Designing a minibinder against a carboxypeptidase regulatory-like domain

Our target is a carboxypeptidase regulatory-like domain-containing protein from Lacipirellulaceae. The site is a face made mostly of strands and loops, rich in serine, threonine and glutamine, with charged residues and a few nonpolar ones among them.

Here is the target: MAVLCLACTLAVGCGFGSSNTARVTGTVTIGGKPIPDDASALITISPASGGEVKPATAPINSGKYEAPNAPTGPVNVTFQITRPVGPKQFSERTGQEYQKQKDLVPSQRSTGIAATITGENPTLDFDL

And here is our starting binder, a helical protein of 75 residues: SLEELADKILKQDDLDISYIPYFTNQLKIRLLKGMSVEKIEKIIKKFLERLKKRGFKAYDEAKKLIHRNFSNYFN

Folding the sequences together gives this model.
Amino acid sequence: MAVLCLACTLAVGCGFGSSNTARVTGTVTIGGKPIPDDASALITISPASGGEVKPATAPINSGKYEAPNAPTGPVNVTFQITRPVGPKQFSERTGQEYQKQKDLVPSQRSTGIAATITGENPTLDFDL
Amino acid sequence: SLEELADKILKQDDLDISYIPYFTNQLKIRLLKGMSVEKIEKIIKKFLERLKKRGFKAYDEAKKLIHRNFSNYFN
């Protein structure tokens, strides 16, 4: 009778598949101000140790992001936020119009921000 | 190293676009630490050639992301 209480062991298998990633959400500001509407903005969450877990990249829309498959544990969080400046130009090399881009990420933040991802649905807010 | 990261990206059967912003951020770090623009340009050109050779469906998207971050160098 007591040996068949091994049904409790069945719950162990359910935990293994869900522990490697998390759904991270949050907000991003620059110097306390909203990201300009004409900027293209991405957040990238990558493992700090450079292990086998892949980075997660998500767009930042209206200062908000959702990264549904971010690595858990120690991470480095980086941002690619640029806005067009100046006139449109033509590249003979690519055959396309382009505009010069201004990087809005302060230089001290360009190497990233260390964080730790724990739980299933953490919220991480950043001011750059 | 940049070479190890590039090799990992190129080993994929399908290009996971998430690696491209990670790669360009690693290039930005080198630039901030004093690597010359000419060396950065050479690394980018070689990486793009290798990506094109692999025939990834997402190549055009990857190229666009890279050029957006380094547009001042590739005009």
């Amino acid at each position: 009778m007591a040996v068949l209480c091994l049904a409790c062991t069945l719950a162990v298998g359910c935990g293994f598949g869900s522990s490697n990633t998390a759904r991270v959400t949050g907000t991003v500001t620059i110097g306390g101000k909203p990201i300009p509407d004409d900027a293209s903005a991405l957040i990238t969450i990558s493992p700090a140790s450079g292990g086998e877990v892949k980075p997660a990249t998500a767009p930042i829309n209206s200062g908000k992001y959702e990264a549904p498959n971010a690595p858990t544990g120690p991470v480095n969080v980086t941002f690619q936020i640029t806005r067009p400046v100046g006139p449109k130009q033509f590249s003979e090399r690519t055959g396309q119009e382009y505009q010069k881009q201004k990087d809005l990420v302060p230089s001290q933040r360009s190497t990233g921000i260390a964080a730790t991802i724990t739980g299933e649905n953490p919220t991480l807010d950043f001011d750059l | 190293s940049l070479e190890e990261l590039a090799d990992k990206i190129l080993k994929q059967d399908d290009l996971d676009i998430s690696y491209i912003p990670y790669f360009t951020n690693q290039l930005k770090i080198r630039l901030l630490k004093g690597m010359s623009v000419e060396k950065i340009e050479k690394i980018i050109k070689k990486f793009l050639e290798r990506l094109k050779k692999r025939g990834f469906k997402a190549y055009d998207e990857a190229k666009k992301l890279i050029h957006r971050n380094f547009s001042n160098y590739f005009n």

All the structures and outcomes we discuss are computed, with binding judged from predicted complexes rather than measured. Each trial edits the best design so far, which we call the reference.

We begin with Y73L/F74H, which, relative to the reference, makes a poorer predicted binder. In the binder's fourth helix, Tyr73 grazes the target's Arg93, while Phe74 rests against it and hydrogen-bonds to it through the backbone. The variant has no reliable pose, so we cannot say what replaces these contacts.

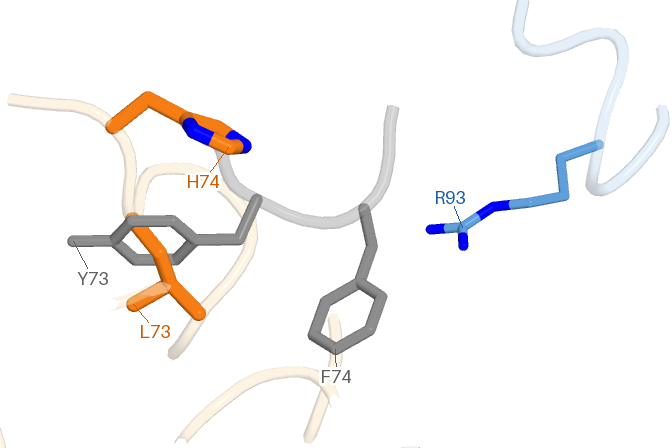
Y73L/F74H overlaid on the earlier pose near Arg93, with old side chains gray, new ones orange and target residues blue. Each close-up shows one of several predicted models, with close polar atoms joined by dashes; a bond that most other predictions lack is treated as absent in the text.

The verdict on N69I/N75A is greatly improved predicted binding. At binder position 69, in the fourth helix, isoleucine gives up asparagine's hydrogen bond to the target's Gln80 but still packs against it. The terminal Ala75 keeps the contact with the target's Tyr98. Nonpolar side chains may be cheaper to bury here, though neither edit can take the credit alone. This becomes the reference.

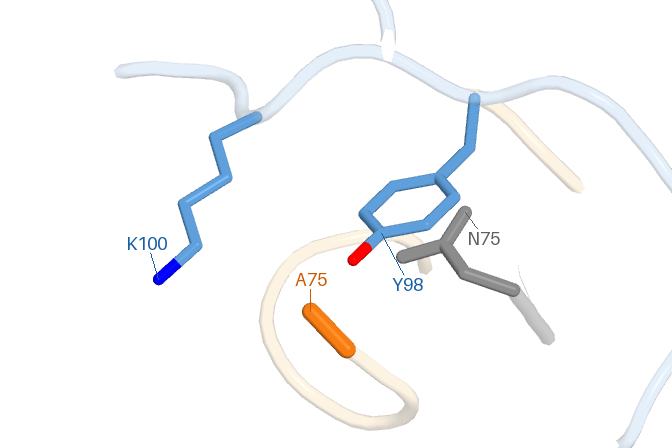
N75A beside the target's Tyr98 and Lys100, with the old binder overlaid on the new pose.

Our calculations indicate that Y19R/E41W disfavors complex formation. In the binder's second helix, Arg19 lies against the target's Lys54 and Pro55 as tyrosine did, but brings positive charge near that lysine. In the third helix, Trp41 trades glutamate's salt bridge with the target's Arg93 for packing on Arg93 and Thr94. Either electrostatic change could be costly.

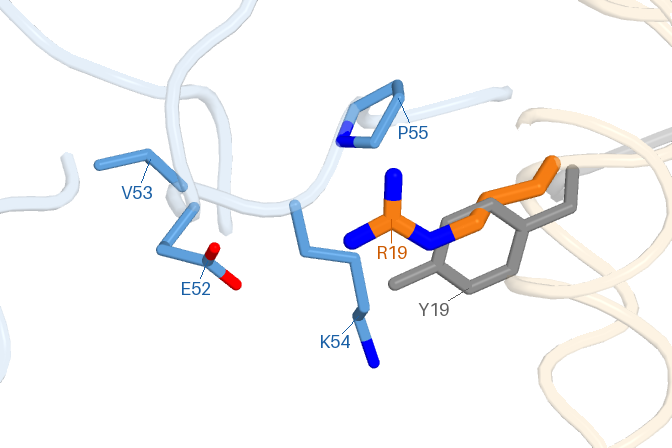
Y19R with the target's Glu52, Val53, Lys54 and Pro55.

With N25D/E41Q, predicted affinity falls. The binder's Asp25, in the second helix, keeps asparagine's hydrogen bonds to the target's Thr78 and Gln80 but no longer packs on Gln80. Neutral Gln41 cannot form the salt bridge and only brushes the target's Arg93.

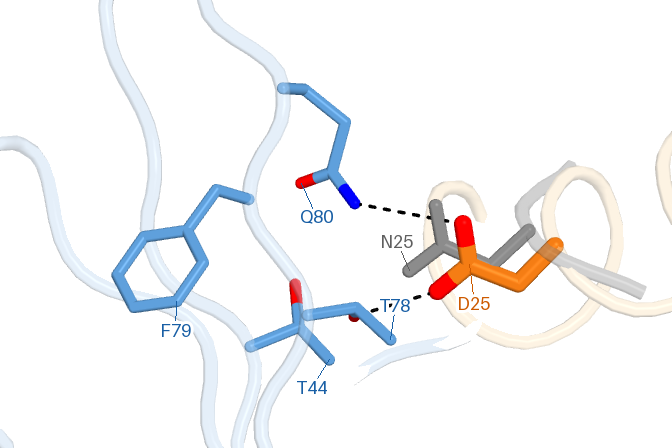
N25D with the target's Thr44, Thr78, Phe79 and Gln80.

Our model suggests that N25E hinders recognition of the target. The longer glutamate still packs on the target's Thr78 and Gln80, but loses the hydrogen bond to Thr78. Together with the aspartate result, this suggests that a neutral amide, able to both donate and accept hydrogen bonds, suits this polar patch better than an acid.

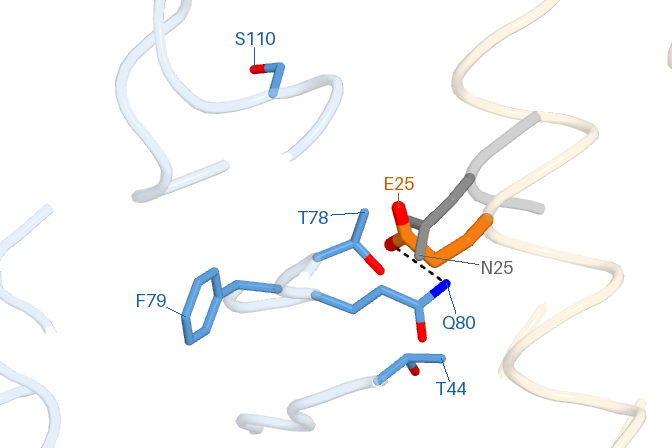
N25E among the target's Thr44, Thr78, Gln80 and Ser110.

Relative to the reference, P21E/K28L makes a much poorer predicted binder. In the binder's second helix, Pro21 sits on the target's Thr57, and Lys28 pairs with the target's Asp103. The edits add a charge at the first spot and remove one at the second, but without a trustworthy pose we cannot follow the consequences.

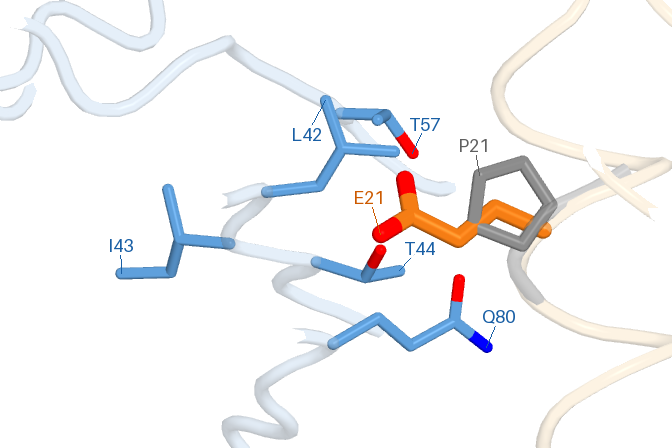
P21E overlaid on the earlier pose, near the target's Leu42, Thr44, Thr57 and Gln80.

For D14L/E41A, the computed verdict is reduced binding. The binder's loop residue Asp14 makes a backbone hydrogen bond to the target's Lys54, and its Glu41 pairs with the target's Arg93. Neither replacement keeps a stable contact.

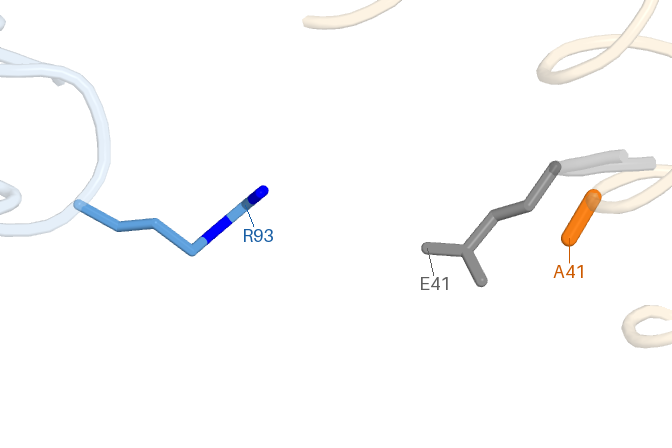
E41A beside the target's Arg93.

Our calculations indicate that N72E/F74Q strongly disfavors complex formation. The binder's Asn72, in the fourth helix, packs on the target's Gln101 and hydrogen-bonds to its backbone. Glutamate, which lacks a side-chain donor, merely skims Lys100 and Gln101. The binder's Gln74 retains the backbone bond to the target's Arg93, so the visible loss is at 72, although either edit may contribute.

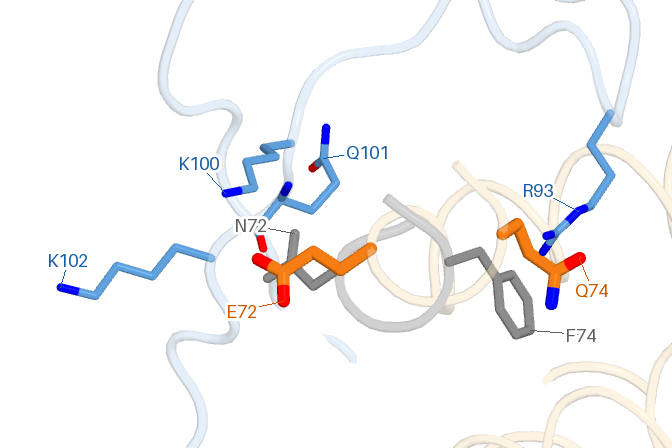
N72E/F74Q with the target's Arg93, Lys100, Gln101 and Lys102.

When the binder is modified through E41A alone, its predicted affinity falls. The salt bridge to the target's Arg93 disappears, as does the backbone bond from the binder's Phe74 to that arginine. Glutamate plausibly holds the arginine in place, and its loss may account for the D14L/E41A result too.

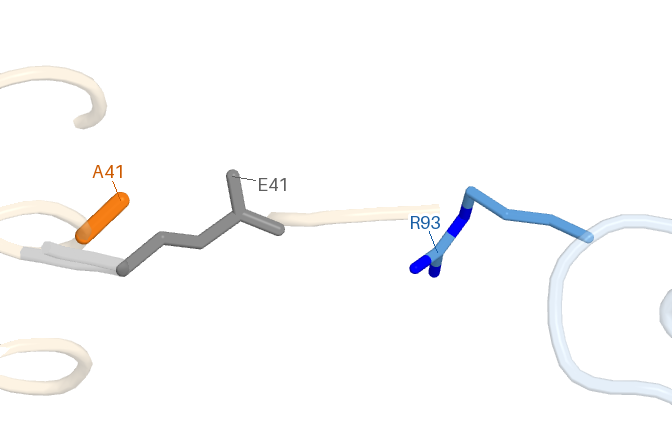
The single edit E41A and the target's Arg93.

Our model suggests that I17F greatly enhances recognition. The binder's Ile17, early in the second helix, has no lasting target contact, and phenylalanine only just reaches the target's Leu42. The binder's Pro21 now packs on that leucine too, while its Asn25 gains a bond to the target's Ser110 backbone and loses the one to Thr78. So light a touch hardly explains the gain; the ring may help seat the helix. We adopt this as the reference.

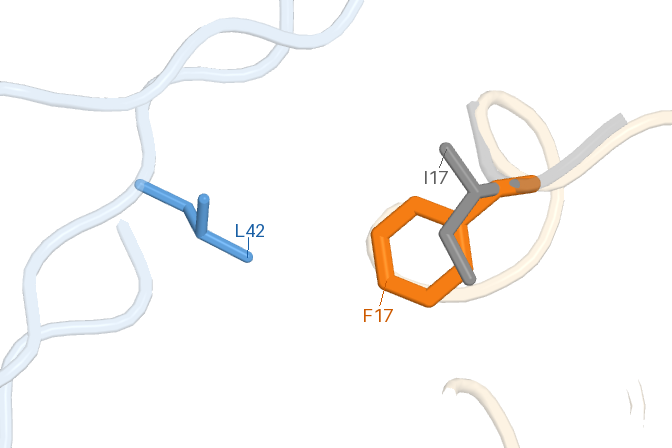
I17F beside the target's Leu42.

Against this reference, Y22K/T24I makes a far poorer predicted binder. In the binder's second helix, Tyr22 lies on the target's Ser46, and Thr24 hydrogen-bonds to the target's Gln80. The edits remove the ring and the hydroxyl that presumably serve these contacts, and no dependable pose emerges.

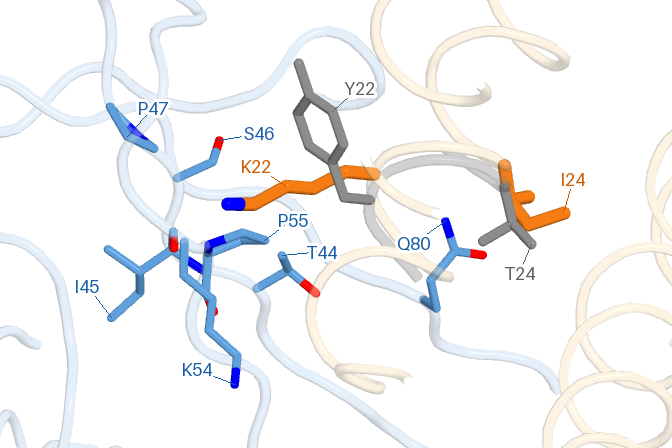
Y22K/T24I overlaid on the earlier pose, near the target's Ser46, Pro55 and Gln80.

The verdict on I29L is essentially unchanged predicted binding. In the binder's second helix, leucine covers the target's Ser110 and Thr111 as isoleucine does, so either branched shape seems acceptable. The reference keeps isoleucine.

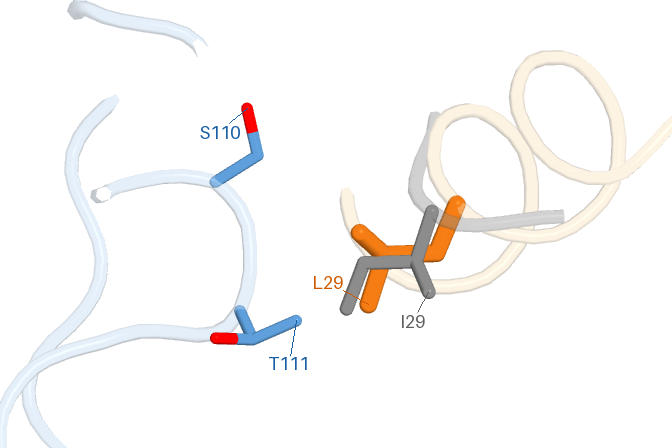
I29L with the target's Ser110 and Thr111.

Our calculations indicate that S18G/P21D strongly disfavors complex formation. The binder's Ser18 hydrogen-bonds to the target's Pro55 backbone and, through its own backbone, to Thr57; glycine loses both bonds and may loosen the second helix. The binder's Asp21 swaps packing on the target's Leu42 and Thr57 for hydrogen bonds to Thr44 and Thr57, which may not repay burying a charge.

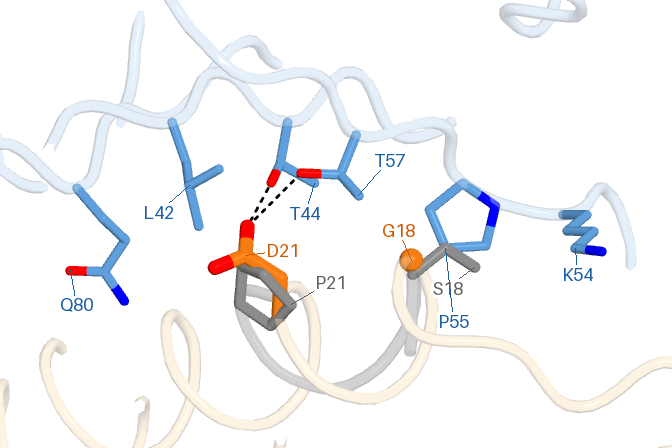
S18G/P21D with the target's Leu42, Thr44, Pro55 and Thr57.

With E41L/N72L, modelled affinity falls. The binder's Leu41 hardly meets the target's Arg93, and its Leu72 loses the backbone of the target's Gln101. Leucine can offer neither the charge nor the side-chain hydrogen bond that these partners appear to favor.

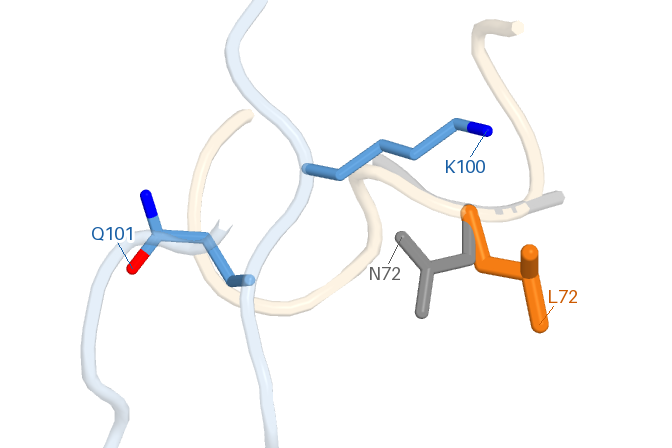
N72L near the target's Lys100 and Gln101.

Our model suggests that D16W/N72F severely hinders recognition. The binder's loop residue Asp16 forms a salt bridge with the target's Lys54, and its Asn72 bonds to the target's Gln101 backbone. Both aromatic replacements lose these links and find no steady partner.

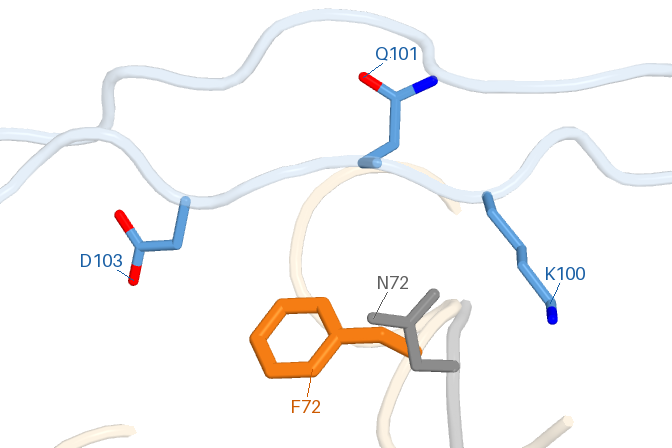
N72F near the target's Lys100, Gln101 and Asp103.

Relative to the reference, Y22W/K28N makes a poorer predicted binder. The larger ring at binder position 22 packs on the target's Pro55 instead of Ser46. The binder's Asn28, shorter than lysine and uncharged, loses the salt bridge to the target's Asp103. We cannot separate the two effects.

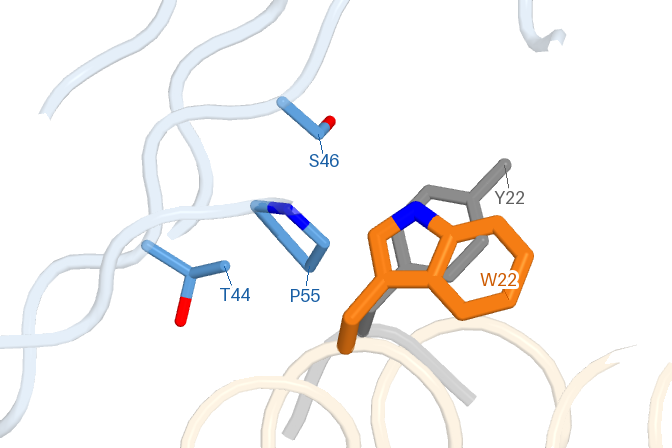
Y22W with the target's Thr44, Ser46 and Pro55.

For I29D/E41Q, the computed verdict is sharply reduced binding. The binder's Asp29 gives up isoleucine's packing and only grazes the target's Thr111, while its Gln41 loses the target's Arg93. Since leucine is tolerated at 29, nonpolar bulk probably matters there, though the broken salt bridge may share the blame.

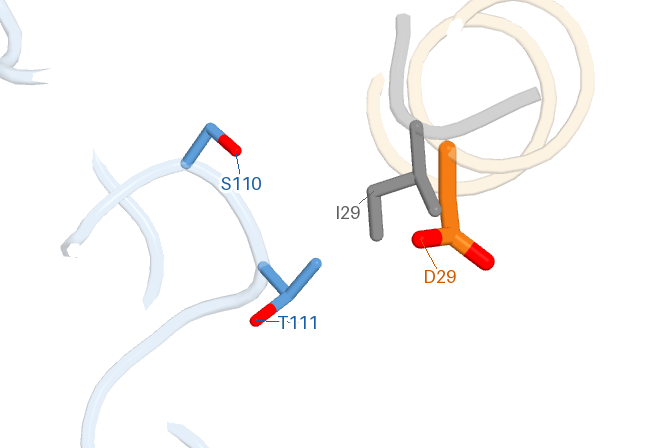
I29D with the target's Ser110 and Thr111.

Our calculations indicate that D16E/N72P disfavors complex formation. The binder's Glu16 preserves the salt bridge to the target's Lys54 and adds packing. Its Pro72 lies against the target's Gln101, Lys102 and Asp103, but cannot donate a hydrogen bond and may strain the helix. More contact does not guarantee a better prediction.

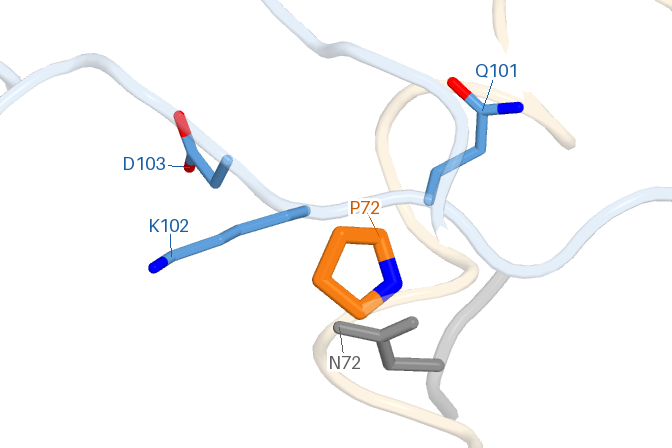
N72P beside the target's Gln101, Lys102 and Asp103, with the old binder overlaid on the new pose.

When the binder is modified through P21A/F74L, its predicted affinity rises. Its Ala21 stays on the target's Thr57 but leaves Leu42, and its Leu74 keeps the backbone bond to the target's Arg93. Elsewhere, the binder's Asp14 gains a salt bridge to the target's Lys54, and its Ser18 packs on the target's Pro55 and Ala56 while losing its bond to Thr57. Alanine may let the helix settle better, but neither edit is tested alone. Both are carried forward.

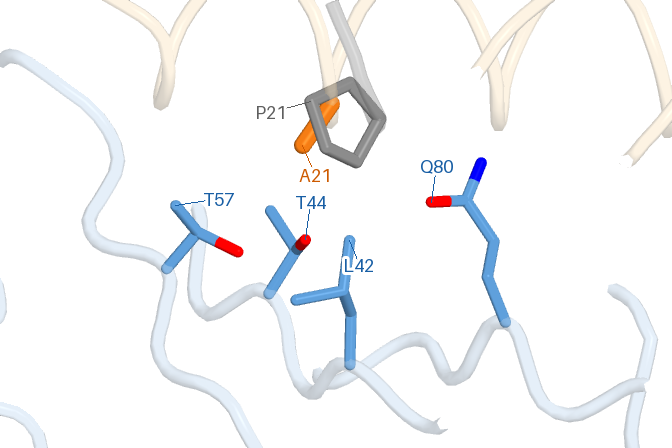
P21A with the target's Leu42, Thr44, Thr57 and Gln80.

That makes our best design I17F/P21A/N69I/F74L/N75A, predicted to bind far better than the start, with a confidently modelled interface.

Its sequence is: SLEELADKILKQDDLDFSYIAYFTNQLKIRLLKGMSVEKIEKIIKKFLERLKKRGFKAYDEAKKLIHRIFSNYLA

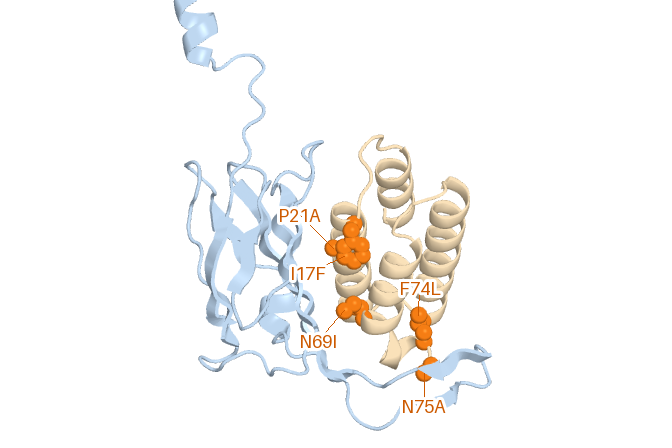
The final complex, with the target pale blue, the binder pale orange and side chains that differ from the start as orange spheres.

So what does this target want? The predictions favor complementary charges on the binder: Glu41 for the target's Arg93 and, on evidence from paired edits only, acids at 14 and 16 for Lys54 and lysine at 28 for Asp103. They favor small, neutral hydrogen-bonding side chains as well: serine at 18 for the target's Pro55 backbone, asparagine at 25 for Thr78 and Gln80, and asparagine at 72 for the Gln101 backbone.

For packing, they favor phenylalanine at binder position 17, tyrosines at 19 and 22 around the target's Pro55, and isoleucine or leucine at 29 against Thr111. The best design also has alanine at 21 and 75, isoleucine at 69 and leucine at 74, each introduced as part of a pair.

The predictions discourage acids at binder positions 21, 25 and 29, polar replacements at 74, and giving up Glu41 or Asn72. Above all, they argue against trading a well-placed salt bridge or hydrogen bond for bulk alone.